Designing a minibinder against a cupin domain-containing protein

The starting design was a helical minibinder of 92 residues, set against a cupin domain-containing protein from Hyphomicrobiales. None of these binders was made or tested; all structures and binding effects are predictions.

Target sequence: MTAAPAASDRKASFMRPDQMPSVDRGGGNRTIPLVTRATGSQQMLTGMTMIGPGSAIPWHYHDCEETVLVLEGEGFAEVGDEVHPVKPMDATWIPSNLPHRFRNGSSEKPLKIFWVYASVDATRTMVETGETRPVSAEHAKKSA

Starting binder: SEIEELADKILNLMRKLGGKGDRPKLFKKLMKLVAKRFEKRYGRKASEEHIREAVKLLLTFWLSKGPRMEFEEAKRELAKKIEKALRRLAAQ

Here is the predicted structure of the unmutated complex.
Amino acid sequence: MTAAPAASDRKASFMRPDQMPSVDRGGGNRTIPLVTRATGSQQMLTGMTMIGPGSAIPWHYHDCEETVLVLEGEGFAEVGDEVHPVKPMDATWIPSNLPHRFRNGSSEKPLKIFWVYASVDATRTMVETGETRPVSAEHAKKSA
Amino acid sequence: SEIEELADKILNLMRKLGGKGDRPKLFKKLMKLVAKRFEKRYGRKASEEHIREAVKLLLTFWLSKGPRMEFEEAKRELAKKIEKALRRLAAQ
């Protein structure tokens, strides 16, 4: 082996969301986990969430950083005490422990987002209840 | 003032019950306080859904900034947020 930076021995993963199952999150929201521990990730989780018309992700926070990219639709990033309209290609960076939610601004079209958590062990805490669970556990829930 | 008095009360509750284990108790108390103040000021009841949203925003202030602020500063900022929340509820 050379002294150059060593490439990982692990294989890359290739995800095609249109061929993957989604998880019903309730409240008009569905999630497609993409990069997970099962795909081989050691440092991040990613996924896509479709926020239905008139719906919002509940107020919550994580124990790690998150970034969110809007893929489709229009709505609002509500982060701390700020409200920012968001549209496709807009990105939001959210520091750990800062309450936030994304709210669909349309009664007709979905708001689709791509998100990244900076930890495979990321947790989610609900603002209203204080309940904390691993993000991976919430994405493992199935209707069947 | 009336709003500053409410801010004082809410801030004390948040400092006492701000941990994750006390969150449902805190939330319920805040719901009652905001609903009561709204009814007193405007002579009608706001919907539970709208009160819940207002309380989430007040709690979000606490979780994002409140514990790191000096008490009098936090009270002044919370009073501003309470006033804004009540006016928003009135517009609904």

From binder helix 2, K20, R23, P24 and F27 lay along the target's strand and loop segment from T125 to T132. Helix 3 covered target W59, P99 and V127 and formed salt bridges with target E128, R101 and D81. From helix 4, K81 also paired with target D81. Each trial edited the best design so far, called the reference.

1. The edits were E to R at position 53 and K to R at position 65, which had formed salt bridges with target R101 and D81, respectively. The predicted verdict was detrimental, and the starting design remained the reference. R65 kept its bridge, but R53 found no steady partner, plausibly because target R101 repelled another positive charge.

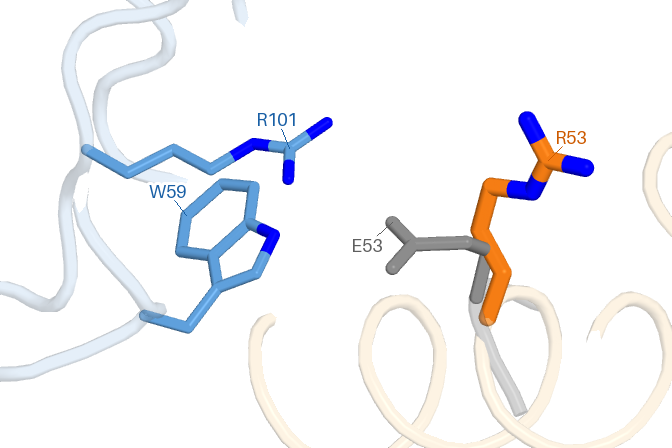
E to R at position 53 near target W59 and R101, with the old side chain gray, the new one orange and target residues blue. Only one of the repeated predictions is pictured each time, with dashes for its possible hydrogen bonds; some don't hold up in repeat predictions, and the text doesn't count them.

2. This trial changed R to S at position 23 and L to I at position 57. R23 had hydrogen-bonded to the backbone of target V127 and lain against V127, T129 and G130, while L57 had touched target W59. With these edits, the predicted interaction was severely undermined. No reliable binding pose emerged; serine may have been too short to replace arginine along the loop.

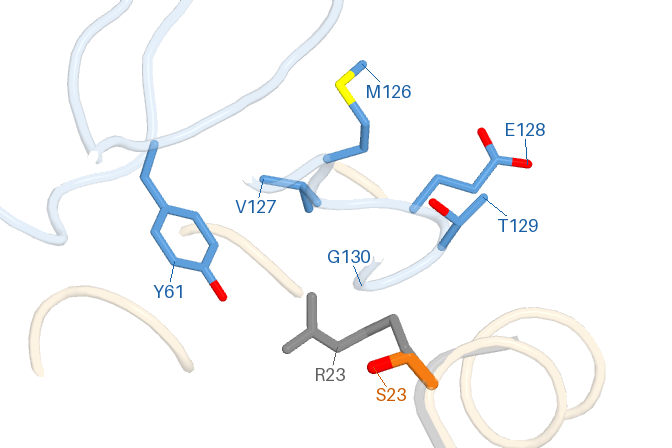
R to S at position 23, laid onto the earlier pose beside target V127, T129 and G130.

3. The edits were K to M at position 20 and L to Q at position 59. K20 had touched target T125 and G130 and hydrogen-bonded to T132; L59 had rested on target V127. The prediction was a far worse binder, and it could not be placed with confidence. Losing a hydrogen-bond donor or making a hydrophobic contact polar could each have contributed.

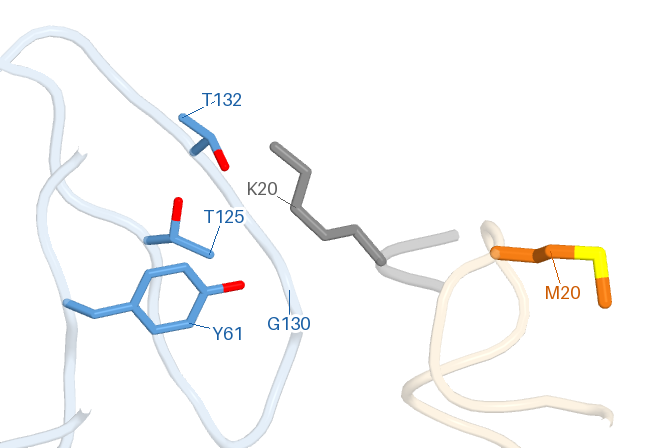
K to M at position 20, laid onto the earlier pose beside target T125, G130 and T132.

4. Here R to A at position 23, on the target's V127 loop, came with T to K at position 60, which had sat against target W59, G80 and P99. The pair made predicted binding far weaker and left the pose uncertain. Alanine removed most of a contacting side chain, and lysine probably suited the largely nonpolar patch poorly.

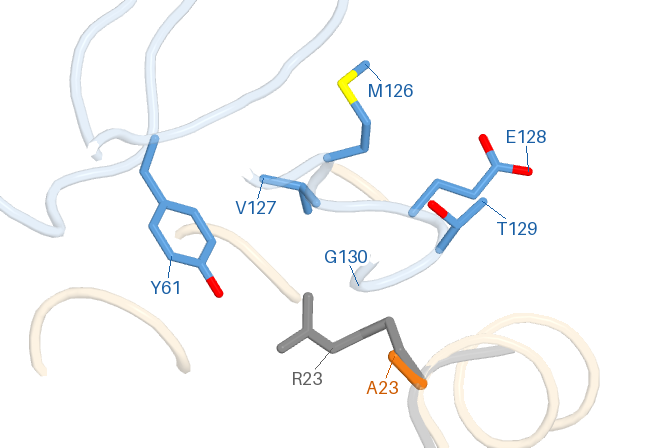
R to A at position 23, laid onto the earlier pose beside target V127, T129 and G130.

5. The edits were K to T at position 20, E to D at position 53 and L to P at position 59, whose target partners had included T132, R101 and V127, respectively. Modelled engagement was greatly reduced relative to the reference, with no dependable pose. Proline may have distorted helix 3, and the shorter side chains may have fallen short of their partners.

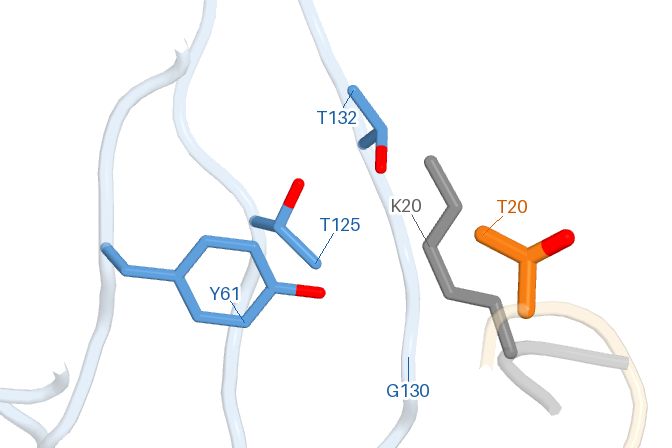
K to T at position 20, with target T125, G130 and T132.

6. This trial changed R to N at position 23, on the target's V127 loop, and K to R at position 65, opposite target D81. The computed verdict was strongly detrimental. The binder's placement became unclear. Since position 65 kept its charge, shortening residue 23 seemed the likelier cause.

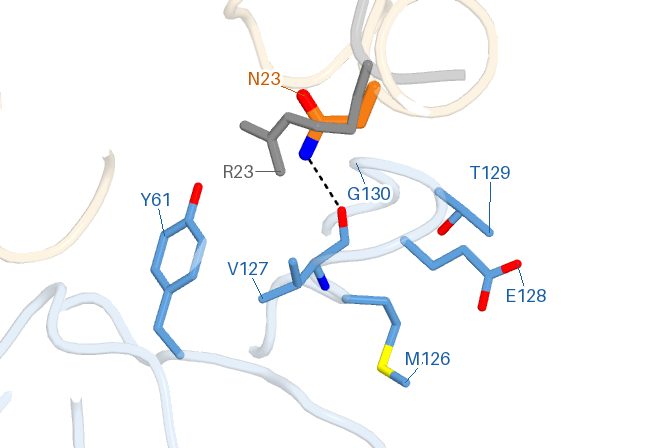
R to N at position 23, with target Y61 and M126 through G130.

7. The edits were K to Q at position 20, beside target T125, G130 and T132, and T to L at position 60, against target W59, G80 and P99. Owing to the pair, the modelled interaction was undermined. Q20 preserved lysine's contacts, whereas L60 traded target G80 for V127. Binder K56 and L57 left target W59, and E53 lost its bridge, suggesting that the bulkier leucine displaced helix 3.

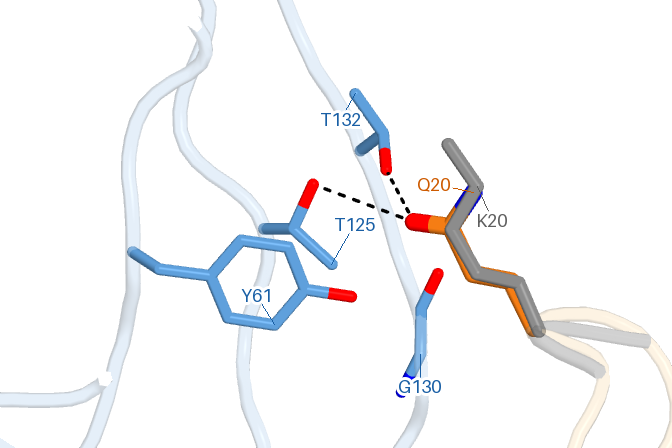
K to Q at position 20, with target T125, G130 and T132.

8. Next came T to V at position 60, on the same patch, and S to I at position 64, which had only grazed target L98 and P99. The change was predicted to be about neutral and was not kept. V60 retained threonine's contacts, as their similar shapes would suggest. I64 reached target G80, D81 and P99, but binder K81 lost its bridge to D81, perhaps cancelling any gain.

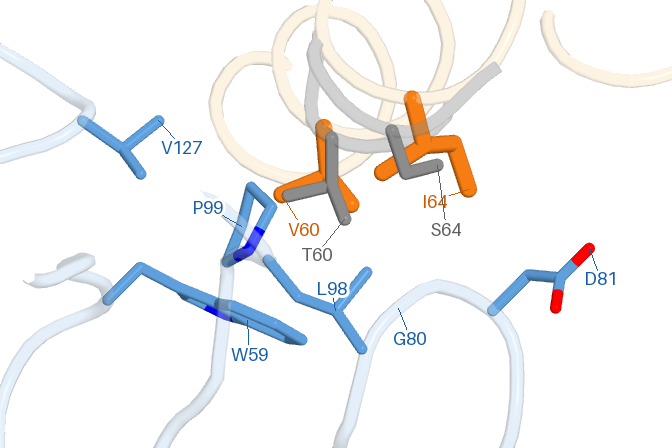
T to V at position 60 and S to I at position 64, with target W59, G80, D81 and P99.

9. The edits were R to N at position 23, K to R at position 65 and K to R at position 84. The first two sites had engaged the target's V127 loop and D81; K84 had no steady partner. Together they made predicted binding far weaker. Again no trustworthy pose appeared, so the extra arginine apparently could not make up for R23.

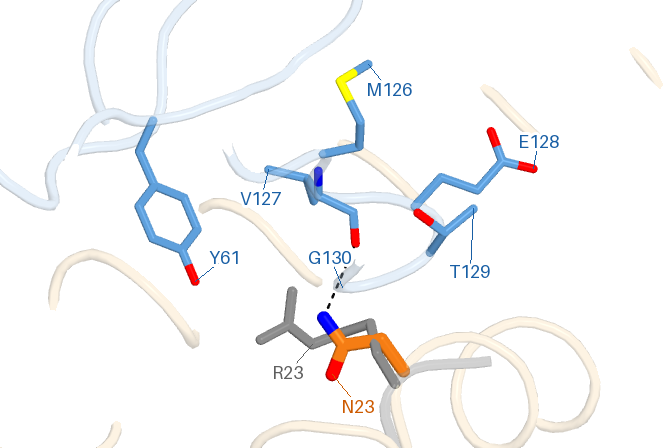
R to N at position 23, with target V127, T129 and G130.

10. This trial combined K to R at position 65, paired with target D81, and P to K at position 67, which made no lasting target contact. Predicted engagement improved, and the variant became the reference. R65 kept the bridge and K67 gained no partner, so these contacts did not explain the result. Replacing proline may have steadied helix 3, but neither edit was tried alone.

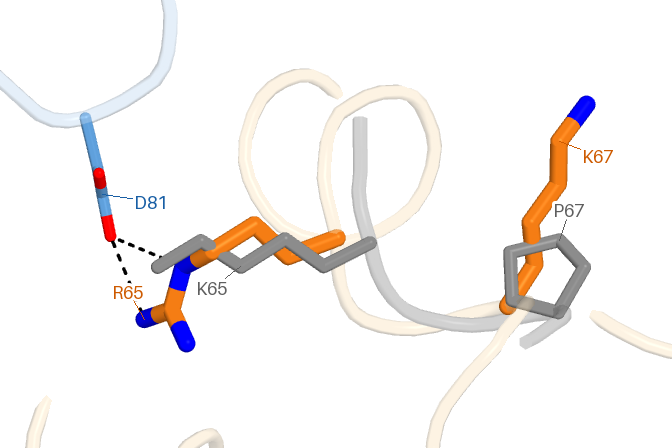
K to R at position 65 and P to K at position 67, with target D81.

11. The edits were F to L at position 27, which had leaned on target E128, and K to R at position 56, which had touched target W59 and bridged to E128. The predicted verdict was detrimental. L27 still met E128, but R56 kept only W59. Although binder R23 gained contact with E128, binder E53, L57 and L59 lost their partners. The smaller residue at 27 may have changed how the helices sat.

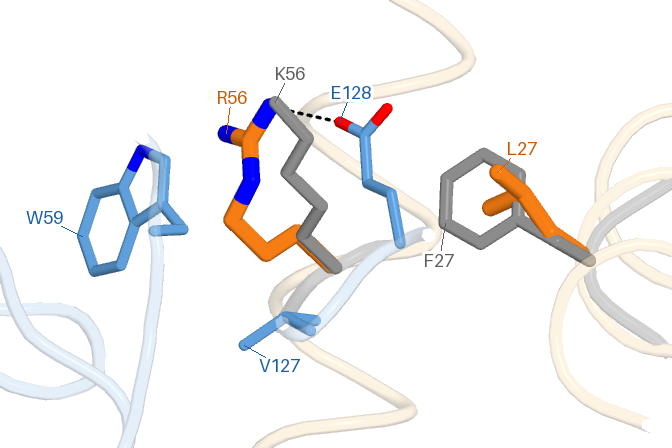
K to R at position 56 and F to L at position 27 near target W59 and E128, with the old binder laid onto the new pose.

12. This trial changed K to R at position 56, L to N at position 57 and T to V at position 60. All three had touched target W59, with K56 also bridging to target E128. Through these edits, the predicted interaction was reinforced, and all were carried forward. R56 bridged to E128, N57 only brushed W59, and V60 covered target W59, G80 and P99, while binder E53 lost its bridge. Valine may have suited the nonpolar patch, but it had brought no net gain in trial 8, so the cause remained uncertain.

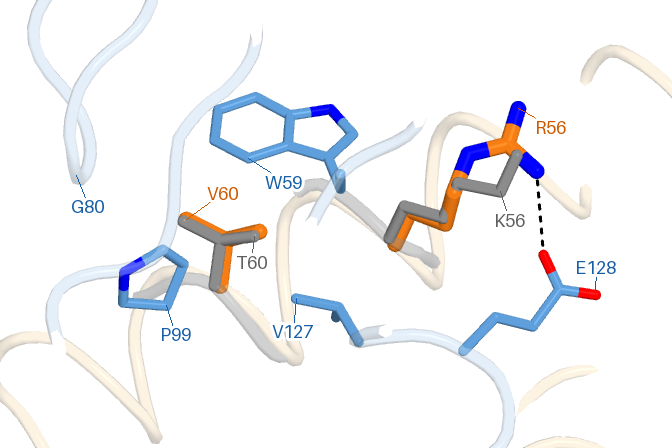
T to V at position 60 and K to R at position 56, with target W59, G80, P99 and E128.

13. The edits were R to P at position 56, F to Y at position 61 and R to V at position 65. The arginines had bridged to target E128 and D81, and F61 had skimmed D81. The variant was expected to be a worse binder. Both bridges disappeared, binder Y61 found no steady partner, and K20 and R52 lost some packing. The missing charges, and proline within a helix, were plausible causes.

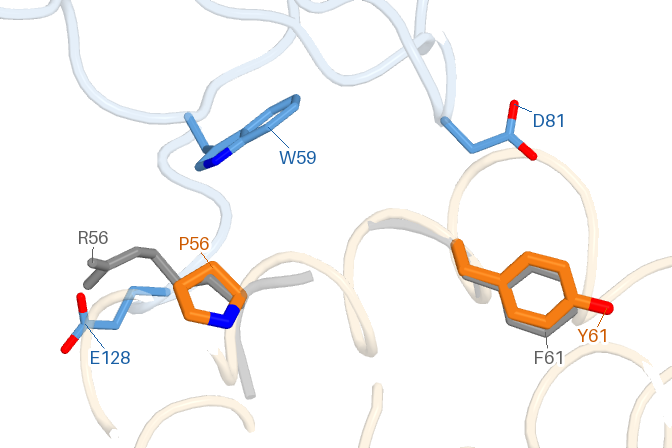
R to P at position 56 and F to Y at position 61, with target W59, D81 and E128.

14. Here R to E at position 65 accompanied K to E at position 81; both old residues had bridged to target D81. The edits made predicted binding weaker. Although R56 gained contact with target W59, both glutamates now sat near the negative D81, probably turning attraction into repulsion.

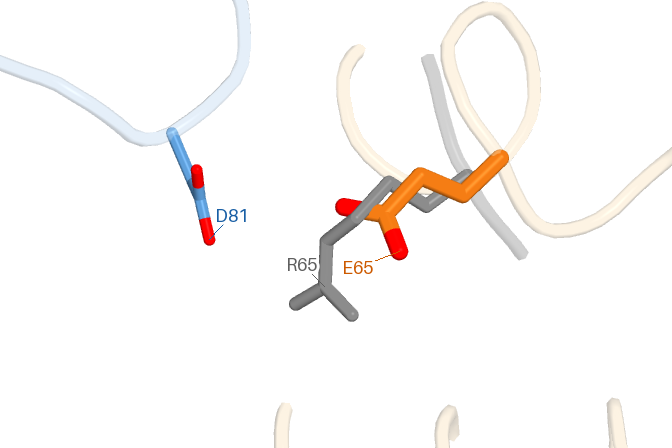
R to E at position 65, with target D81.

15. The edits were N to H at position 57, which had scarcely reached target W59, and W to Y at position 62, which had no steady target contact. Computed engagement improved, making this the reference. H57 lightly touched target W59, E78 and R101, and Y62 remained without a partner. Binder E53 regained its bridge to target R101 and R56 settled against W59, suggesting a better seated helix 3, though either edit could have been responsible.

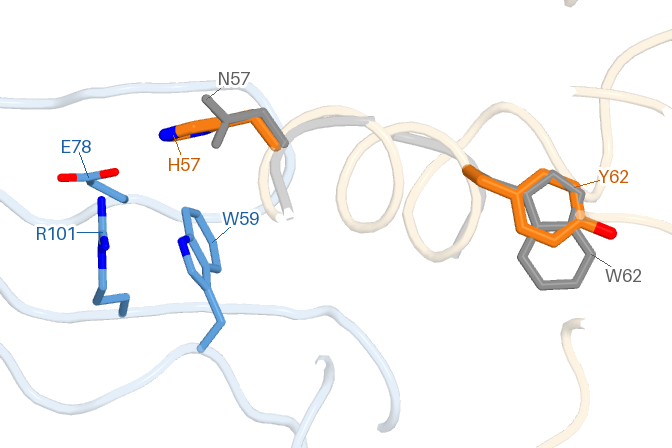
N to H at position 57 and W to Y at position 62, with target W59, E78 and R101.

16. This trial changed R to N at position 23, F to Y at position 61 and L to V at position 63. R23 had hydrogen-bonded to target Y61 and the V127 backbone, F61 had grazed target D81, and L63 had covered target P99 and V127. The prediction was a far worse binder. N23 kept the backbone bond but lost target Y61, V63 exchanged V127 for target Y61, and the binder's new tyrosine made no steady contact. K20 lost all its contacts, so the shorter side chains may have shifted helix 2.

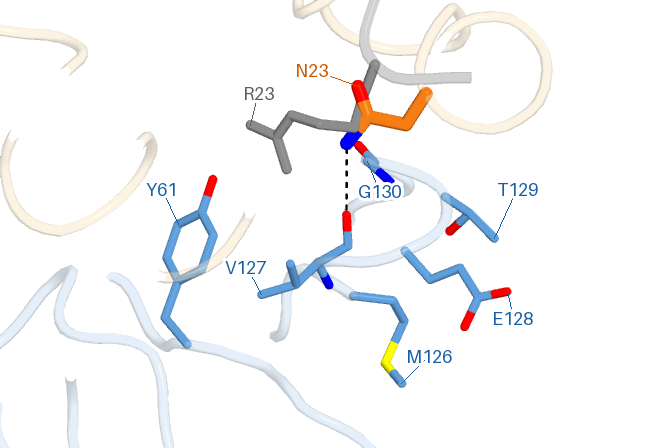
R to N at position 23, with target Y61, V127, T129 and G130.

The best design came from trial 15 and was predicted to bind far better than the start, with a confidently modelled interface. Its new residues were R56, H57, V60, Y62, R65 and K67.

Final binder: SEIEELADKILNLMRKLGGKGDRPKLFKKLMKLVAKRFEKRYGRKASEEHIREAVRHLLVFYLSRGKRMEFEEAKRELAKKIEKALRRLAAQ

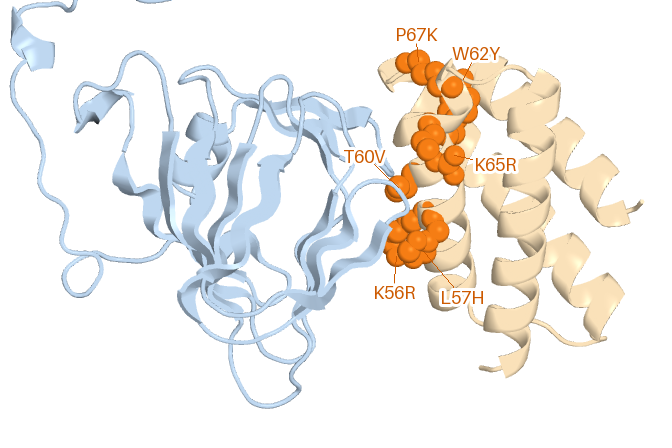
The final complex, with the target pale blue, the binder pale orange and side chains that differ from the start as orange spheres.

Against this target, the predictions favored long polar side chains at binder positions 20 and 23, reaching target T132 and the V127 loop. Every variant lacking R23 fared far worse, although each carried other edits. They also favored a nonpolar centre: binder L59 and L63 on target V127, and a compact, branched residue such as valine at 60 against target W59, G80 and P99. Binder P24 and F27 added packing on target T129 and E128.

Around that centre, the preferred charges complemented the target's: positive at binder 52 and 56 for E128, positive at 65 and 81 for D81, and negative at 53 for R101, though one improvement came without that last bridge. The predictions argued against shortening R23, putting leucine or lysine at 60 or a polar residue at 59, introducing proline into helix 3, and placing like charges beside target D81 or R101.